Researcher: A phenylalanine on one of the target's helices has several binder side chains gathered around it. The target is uroporphyrinogen decarboxylase (URO-D) from Sporobacter termitidis, and the binder is a 63-residue minibinder.

Target sequence: MLEDQLEYEDEIAAVCDMFADQQIQALQYFQYAPLPVKRVFFPLHKGMDGFISPKQYEKLYWKPLKKVMLALIDMGVTPFIYTEGRYETRLEQLADVPKGKVLYHFETVDMKEAKRILGNVACISGNLPIALMEFGKKAQVVAYCKYLIDTCAPGGGYIFDFSGSLENTKQENLDAMFDTLDTYK

Starting binder: MKEYRKLFYEALNIIRENDSKELFKLLSFASLINPDYDEGGYTFENETKAMQIFVEELKKIVE

A model of the two together, with the target as the first chain:
């Protein structure tokens, strides 16, 4: 299956570019919505490390994605790129965007590395593990919250968030998270 | 934080009563828990307003 993608990369890239144009046309009227802050989410589950090569990512995912992101930025809309899985080999490429215009949310990326590479160009978000909220101890939740604040908050451009969709959680862990955010600078 | 936290708890409880994976996902996109990105307009005040709207719309959906 991945071997088949390699054989037809130019045709696939052309299709991805056509979909990007369609997305831009579909989104063009959102810029006029009466909302205080406008953002569009892009889930990038297929772009994660180990799924496709960096060259395949560049050609098949990044080029068409960047086209849509730049169009949104021109409309005054924030691209909110929601990554799934490991994204460490993509971080350098994600930095190739206009400064101060993009939000990146991370699931399992090393947030210290994300901040180092992206902190001067984009806002980063994530990655308090949802499994920690459901199964972890209160002290583990507090420690991770402090790690994220210490690592990502300096210099601004950080939005605290979970690694994914929070469903089940121990109430004491949720309480502890909010208490930490309120009191830990 | 106090008002945001209250709204977040309210949203989460409503969604749990309806056991919908799509509503949990919508909450995850709607909730920016501790924003510090003023140049993008992602402030605590704006996100509290956004959560208030989200809870109001959520109640309409589950009725």
């Amino acid at each position: 299956m991945l071997e088949d993608q390699l054989e037809y990369e130019d045709e696939i890239a052309a299709v991805c570019d056509m979909f990007a144009d369609q997305q831009i046309q579909a989104l063009q009227y959102f810029q006029y919505a009466p909302l205080p802050v406008k953002r569009v989410f892009f889930p990038l589950h297929k772009g994660m490390d180990g799924f496709i090569s960096p060259k395949q990512y560049e050609k098949l995912y990044w080029k068409p994605l960047k086209k849509v992101m730049l169009a949104l930025i021109d409309m005054g809309v924030t691209p909110f790129i929601y990554t799934e899985g490991r994204y460490e080999t993509r971080l350098e490429q994600l930095a190739d965007v206009p400064k101060g215009k993009v939000l990146y949310h991370f699931e399992t990326v090393d947030m210290k590395e994300a901040k180092r590479i992206l902190g001067n160009v984009a806002c980063i978000s994530g990655n308090l593990p949802i499994a920690l909220m459901e199964f972890g101890k209160k002290a583990q939740v507090v420690a991770y919250c402090k790690y994220l604040i210490d690592t990502c908050a300096p210099g601004g451009g950080y939005i605290f968030d979970f690694s994914g969709s929070l469903e089940n959680t121990k109430q004491e862990n949720l309480d502890a998270m909010f208490d930490t955010l309120d009191t830990y600078k | 934080m106090k008002e945001y936290r209250k709204l977040f708890y309210e949203a989460l409880n409503i969604i749990r009563e309806n056991d919908s994976k799509e509503l949990f996902k919508l909450l995850s996109f709607a909730s920016l828990i501790n924003p510090d990105y003023d140049e993008g307009g992602y402030t605590f005040e704006n996100e509290t307003k956004a959560m208030q709207i989200f809870v109001e719309e959520l109640k309409k959906i589950v009725e």

How do they meet?

Modeller: That residue is the target's Phe178, covered mainly by the binder's first helix. The second helix lies by target residues 165 to 167, and the following loop runs along the target's Ile159 and Phe160. Every structure and outcome here comes from computation, not from an assay. Each variant is compared with its parent, the best design so far.

Researcher: If the binder carries R16E, what outcome do you anticipate?

Modeller: A large decline in predicted binding. In the parent, Arg16 on the first helix hydrogen-bonds to the backbone of the target's Glu167. Glutamate cannot donate that bond and brings negative charge toward an acidic residue, which may be why the variant has no reliable placement.

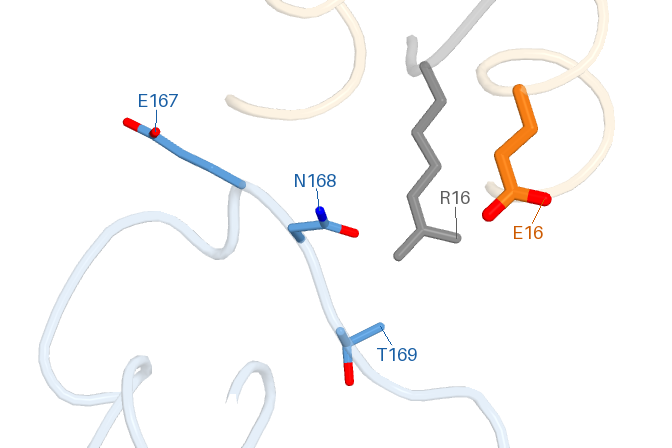
R16E beside the target's Glu167, Asn168 and Thr169, with the old side chain gray, the new one orange and target residues blue. Each close-up shows one of several predicted models, with close polar atoms joined by dashes; the text goes by what most predictions agree on, which may be fewer bonds.

Researcher: Does F24L push affinity up or down?

Modeller: Neither direction, the prediction suggests, so the parent stays. Phe24, on the second helix, rests against the target's Glu167 and makes a backbone hydrogen bond to its Ser165. Leucine loses that bond but touches the target's Leu166 as well as Glu167, while binder Tyr9 and Arg16 gain bonds to the target's backbone. The ring appears dispensable.

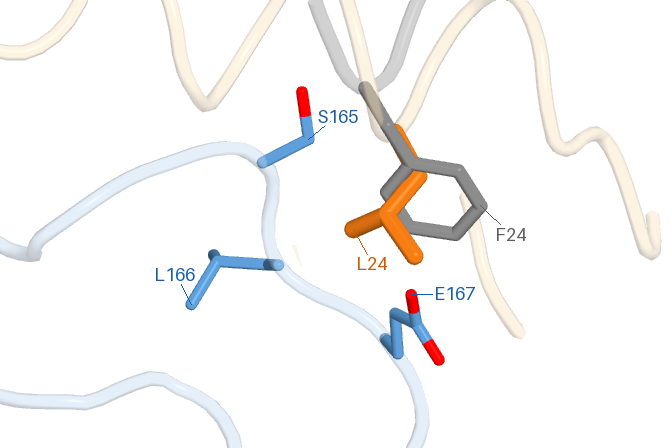
F24L with the target's Ser165, Leu166 and Glu167.

Researcher: Tighter or looser after Y4Q/Y42R?

Modeller: Looser, as modelled. The binder's Tyr4 leans on the target's Phe178, while loop residue Tyr42 lies against the target's Val37, Arg39 and Ile159 and hydrogen-bonds to its Thr78. The variant's position is uncertain. Losing either ring could matter, as could putting an arginine beside the target's Arg39.

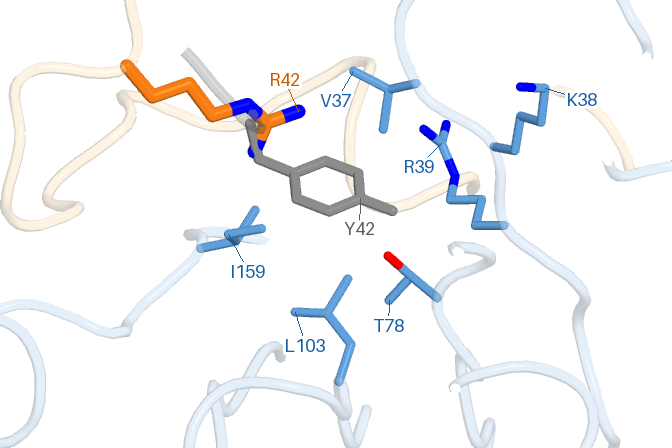
Y42R, laid onto the parent's pose, near the target's Val37, Arg39, Thr78 and Ile159.

Researcher: What do you expect from Y37F?

Modeller: A decline in computed binding. The binder's loop residue Tyr37 touches the target's Leu103, Cys123 and Ile159, and hydrogen-bonds to the backbone of its Gly100. Phenylalanine keeps the ring but lacks the hydroxyl, so that bond may help locate the loop in this parent. The variant is placed too uncertainly to confirm it.

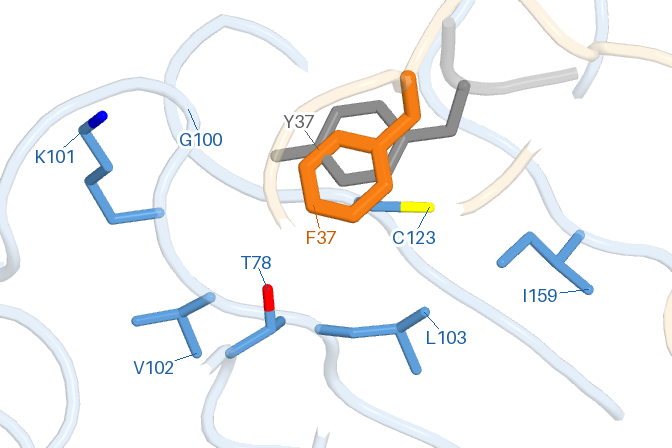
Y37F among the target's Gly100, Leu103, Cys123 and Ile159.

Researcher: Which way does R5F/R16N move affinity?

Modeller: Far down, in the prediction, with no dependable binding arrangement. Arg5, on the first helix, forms salt bridges with the target's Asp175 and Asp179 and lies against its Phe178. Phenylalanine cannot pair with those acids, and Asn16 may be too short to reach the target's Glu167 backbone. Either loss could be responsible.

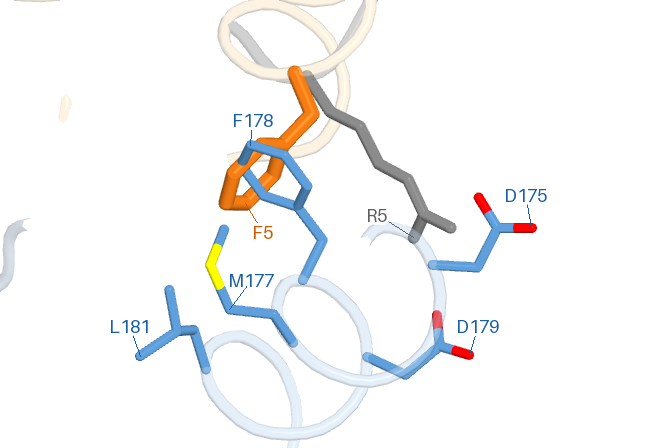
R5F, laid onto the parent's pose, by the target's Asp175, Phe178 and Asp179.

Researcher: Is binding tighter or looser with S28R/N34G?

Modeller: Predicted to be looser. Ser28, on the second helix, touches the target's Ser165. Arginine reaches further, forming a salt bridge with the target's Asp161 and hydrogen bonds to its His105 and Gly164. Asn34 only grazes the target, as does glycine, but nearby binder residues Phe29, Pro35 and Asp36 lose contacts. A bulky arginine or a more flexible loop may cost more than the new bonds return.

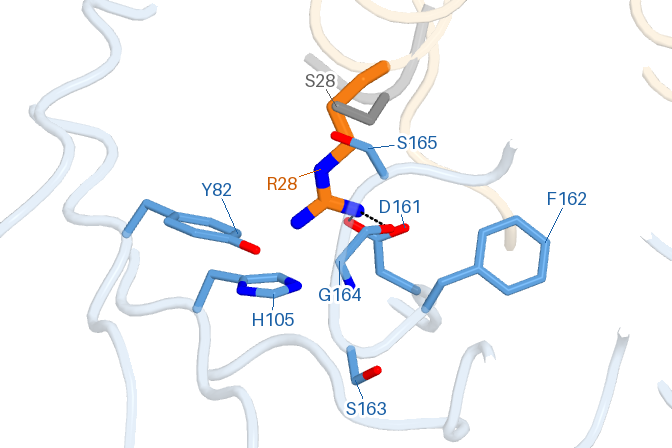
S28R with the target's Tyr82, His105, Asp161, Gly164 and Ser165.

Researcher: What would you anticipate for M1Q/K21R?

Modeller: A steep predicted decline. The binder's Met1 lies on the target's Phe178, Leu181 and Asp182, and Lys21, on the second helix, pairs with the target's Glu167. Arginine keeps the charge, whereas glutamine puts an amide on a largely nonpolar patch. That makes M1Q the likelier cause, but the mutations come together and the variant has no trustworthy pose.

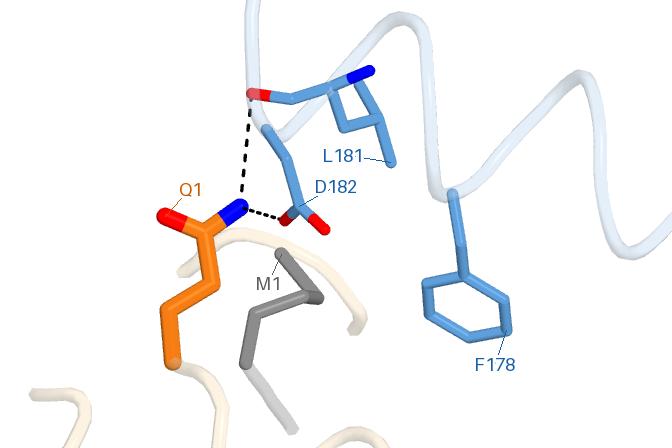
M1Q beside the target's Phe178, Leu181 and Asp182.

Researcher: Does N46Q raise or lower affinity?

Modeller: It raises predicted affinity, and this variant becomes the parent. Asn46, on the third helix, just brushes the target's Val37, and the longer glutamine brushes its Pro36 too. Binder Asn34, Tyr42 and Ala50 gain contacts, while Phe29, Ile33 and Pro35 lose some. The binder seems to settle differently, though these contacts do not clearly explain the gain.

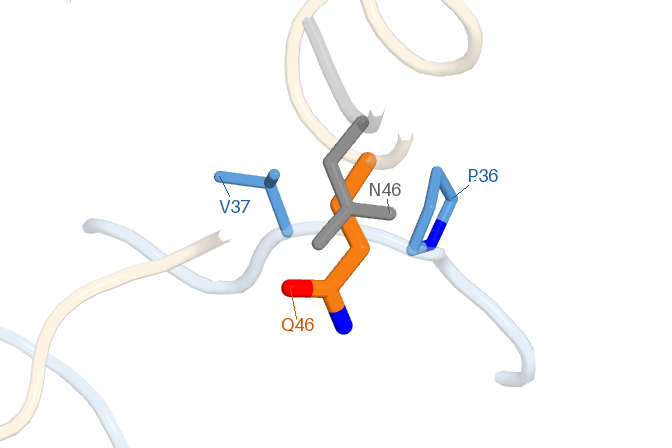
N46Q near the target's Pro36 and Val37.

Researcher: Tighter or looser after A50R/K60E?

Modeller: Tighter, by the computation, so both mutations join N46Q in the parent. Both lie on the third helix. Arg50 keeps alanine's contact with the target's Val37, despite approaching the like-charged Arg39 there, and position 60 makes no lasting contact either way. Elsewhere, binder Ser31 gains a hydrogen bond to the target's Asp161 and contact with its Phe162, and binder Leu32 reaches the target's Leu103. The benefit may be indirect, and neither mutation can be credited alone.

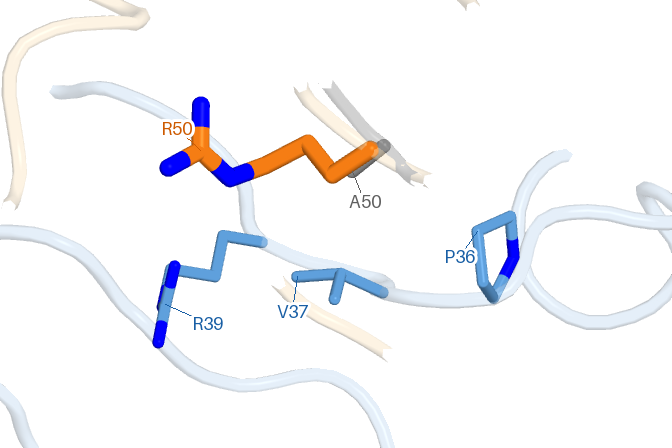
A50R by the target's Pro36, Val37 and Arg39.

Researcher: What outcome do you foresee for F8I/Y9W?

Modeller: A large drop in modelled binding. On the first helix, Phe8 fits against the target's Phe162, Leu166 and Phe178, while Tyr9 covers the target's Leu174 and Phe178 and hydrogen-bonds to its Asp175. Isoleucine is shorter, and tryptophan is bulkier and lacks the hydroxyl. The variant cannot be placed with confidence, which suggests that shape matters here beyond hydrophobicity.

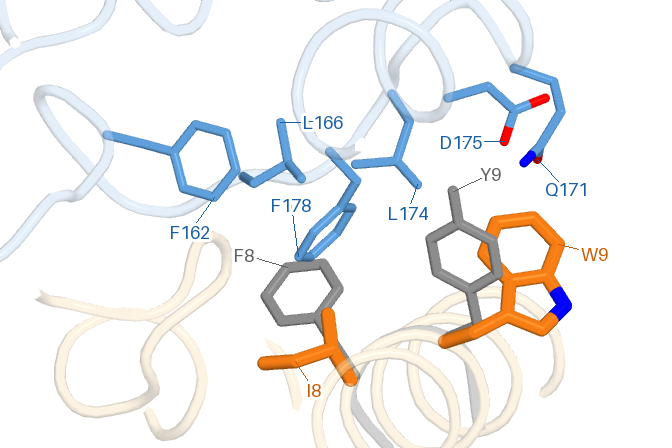
F8I/Y9W, laid onto the parent's pose, with the target's Phe162, Leu166, Leu174, Asp175 and Phe178.

Researcher: Up or down for affinity with L32N?

Modeller: Sharply down, as predicted. Leu32, just after the second helix, nestles among the target's Arg39, Phe80, Leu103, Ile159 and Asp161. Asparagine retains only Ile159, and binder Ser31 and Phe24 lose their hydrogen bonds to the target. A polar amide presumably suits this partly hydrophobic pocket poorly.

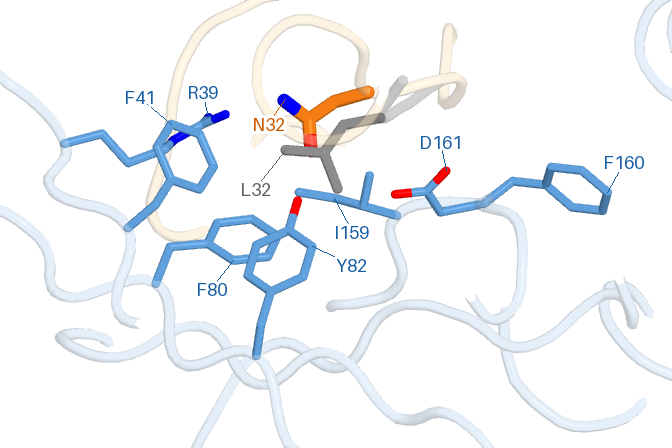
L32N among the target's Arg39, Phe80, Ile159 and Asp161.

Researcher: Does L32I/Y42F bind more tightly or more loosely?

Modeller: Much more loosely, in the model. Ile32 also keeps only the target's Ile159, and the same neighbouring bonds vanish. In this parent, binder Tyr42 lies along the target's Pro36 to Arg39 and hydrogen-bonds to the Lys38 backbone. Phe42 loses that bond and touches the target's Arg39 and Ile159. Isoleucine's branching may fit the pocket badly, but Y42F could contribute.

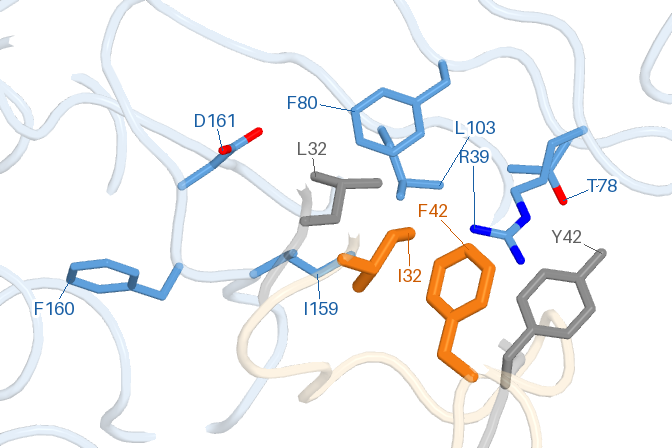
L32I/Y42F with the target's Arg39, Phe80, Leu103 and Ile159.

Researcher: What do you anticipate from L32N/Y37G?

Modeller: A large computed decline. Asn32 again holds only the target's Ile159. Binder Tyr37 merely skims the target's Tyr158 in this parent, and glycine makes no steady contact. The first helix gains some contacts, but L32N causes a large predicted drop alone, so Y37G's share is unclear.

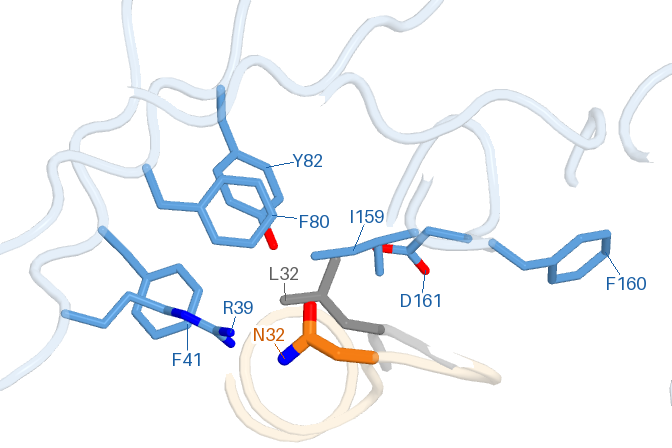
L32N by the target's Arg39, Phe80, Ile159 and Asp161.

Researcher: Where does G40M/Y42W send affinity?

Modeller: Down, the model suggests. In the binder's loop, Gly40 hardly meets the target, whereas methionine reaches its Thr78, Lys101 and Cys123. Trp42 adds the target's Thr78, Leu103 and Ile159 but gives up Pro36 and the Lys38 bond. Binder Ser31 and Leu32 both lose the target's Asp161, so the added bulk may displace a more useful grip.

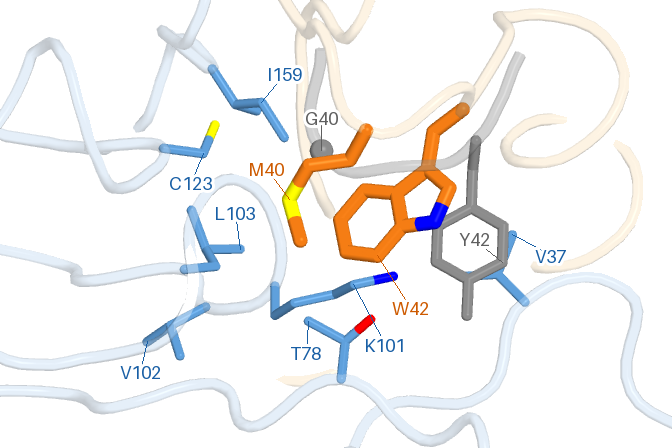
G40M/Y42W with the target's Val37, Thr78, Lys101, Leu103, Cys123 and Ile159.

Researcher: Tighter or looser with M1R?

Modeller: Far looser, in prediction, and without a reliable pose. The binder's Met1 covers the target's Phe178 and Leu181. Arginine is similarly long and flexible, but its charged tip probably suits that greasy surface badly, even with the target's Asp182 nearby.

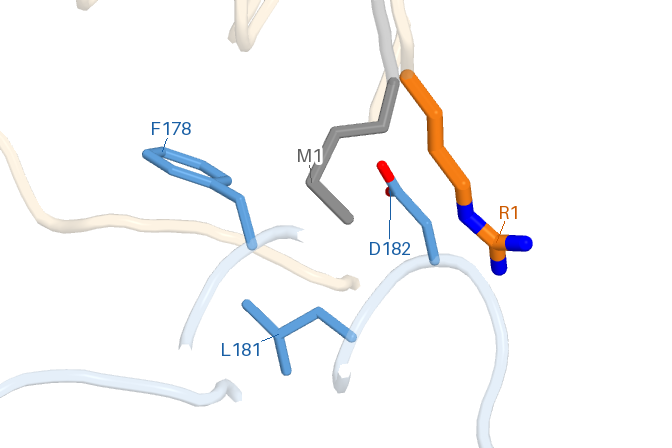
M1R beside the target's Phe178, Leu181 and Asp182.

Researcher: What outcome would M1Q/L27M have?

Modeller: A large predicted decline, with the binder's position unresolved. Leu27, on the second helix, has only slight contact with the target's Leu166, while Gln1 replaces the nonpolar cover on the target's Phe178 and Leu181. This fits the other Met1 variants, although L27M is not cleared.

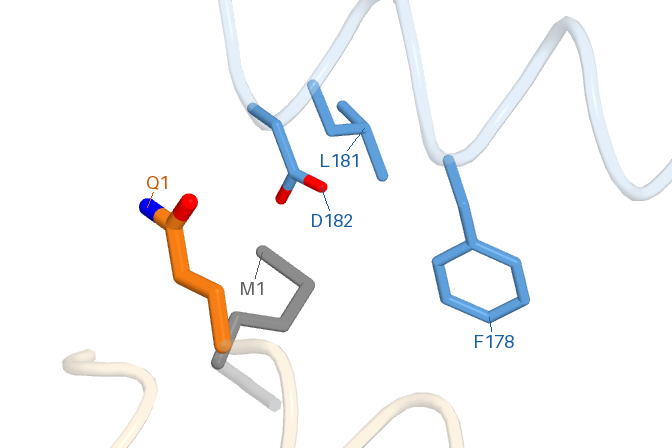
M1Q with the target's Phe178, Leu181 and Asp182.

Researcher: Does R5K/L32F push affinity up or down?

Modeller: Down, as computed. Lys5 still touches the target's Phe178 but loses arginine's salt bridges to its Asp175, Asp179 and Asp182. Phe32 leaves leucine's pocket and only grazes the target's Ile159 and Phe160. Lysine may lack the reach and the ring may be too large, but their effects cannot be separated.

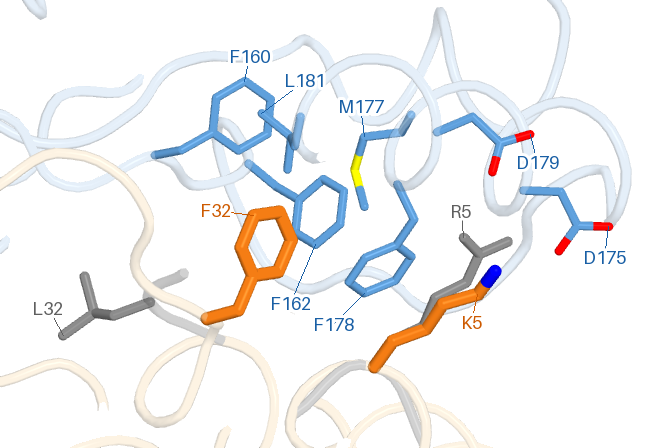
R5K/L32F with the target's Phe160, Phe162, Asp175, Phe178 and Asp179.

Researcher: Which design comes out best, and what does this target want?

Modeller: The best carries N46Q/A50R/K60E. It has a confidently modelled interface and is predicted to bind far better than the start.

Final binder: MKEYRKLFYEALNIIRENDSKELFKLLSFASLINPDYDEGGYTFEQETKRMQIFVEELKEIVE

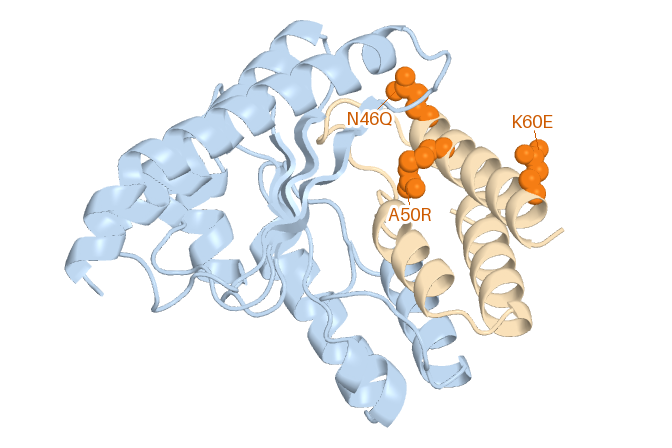
The final complex, with the target pale blue, the binder pale orange and the changed side chains as orange spheres.

The predictions favor nonpolar cover for the target's Phe178 and its neighbours, supplied by binder Met1, Phe8, Tyr9 and Ile33, with Arg5 meeting the adjacent aspartates. They favor leucine at binder position 32, in the pocket by the target's Phe80, Leu103 and Ile159, and Ser31 bonding to the target's Asp161. Binder Tyr42, Gln46 and Arg50 follow the target's Pro36 and Val37 loop, while Lys21 and Glu47 pair with the target's Glu167 and Arg39, respectively.

Binder position 24 tolerates leucine. The predictions argue against polar side chains at 1 or 32 and glutamate at 16, and, in the starting design, against removing Tyr37's hydroxyl. Variants with added bulk at 28, 40 or 42 also fare worse, always alongside another mutation, so extra contacts alone are a poor guide to predicted binding.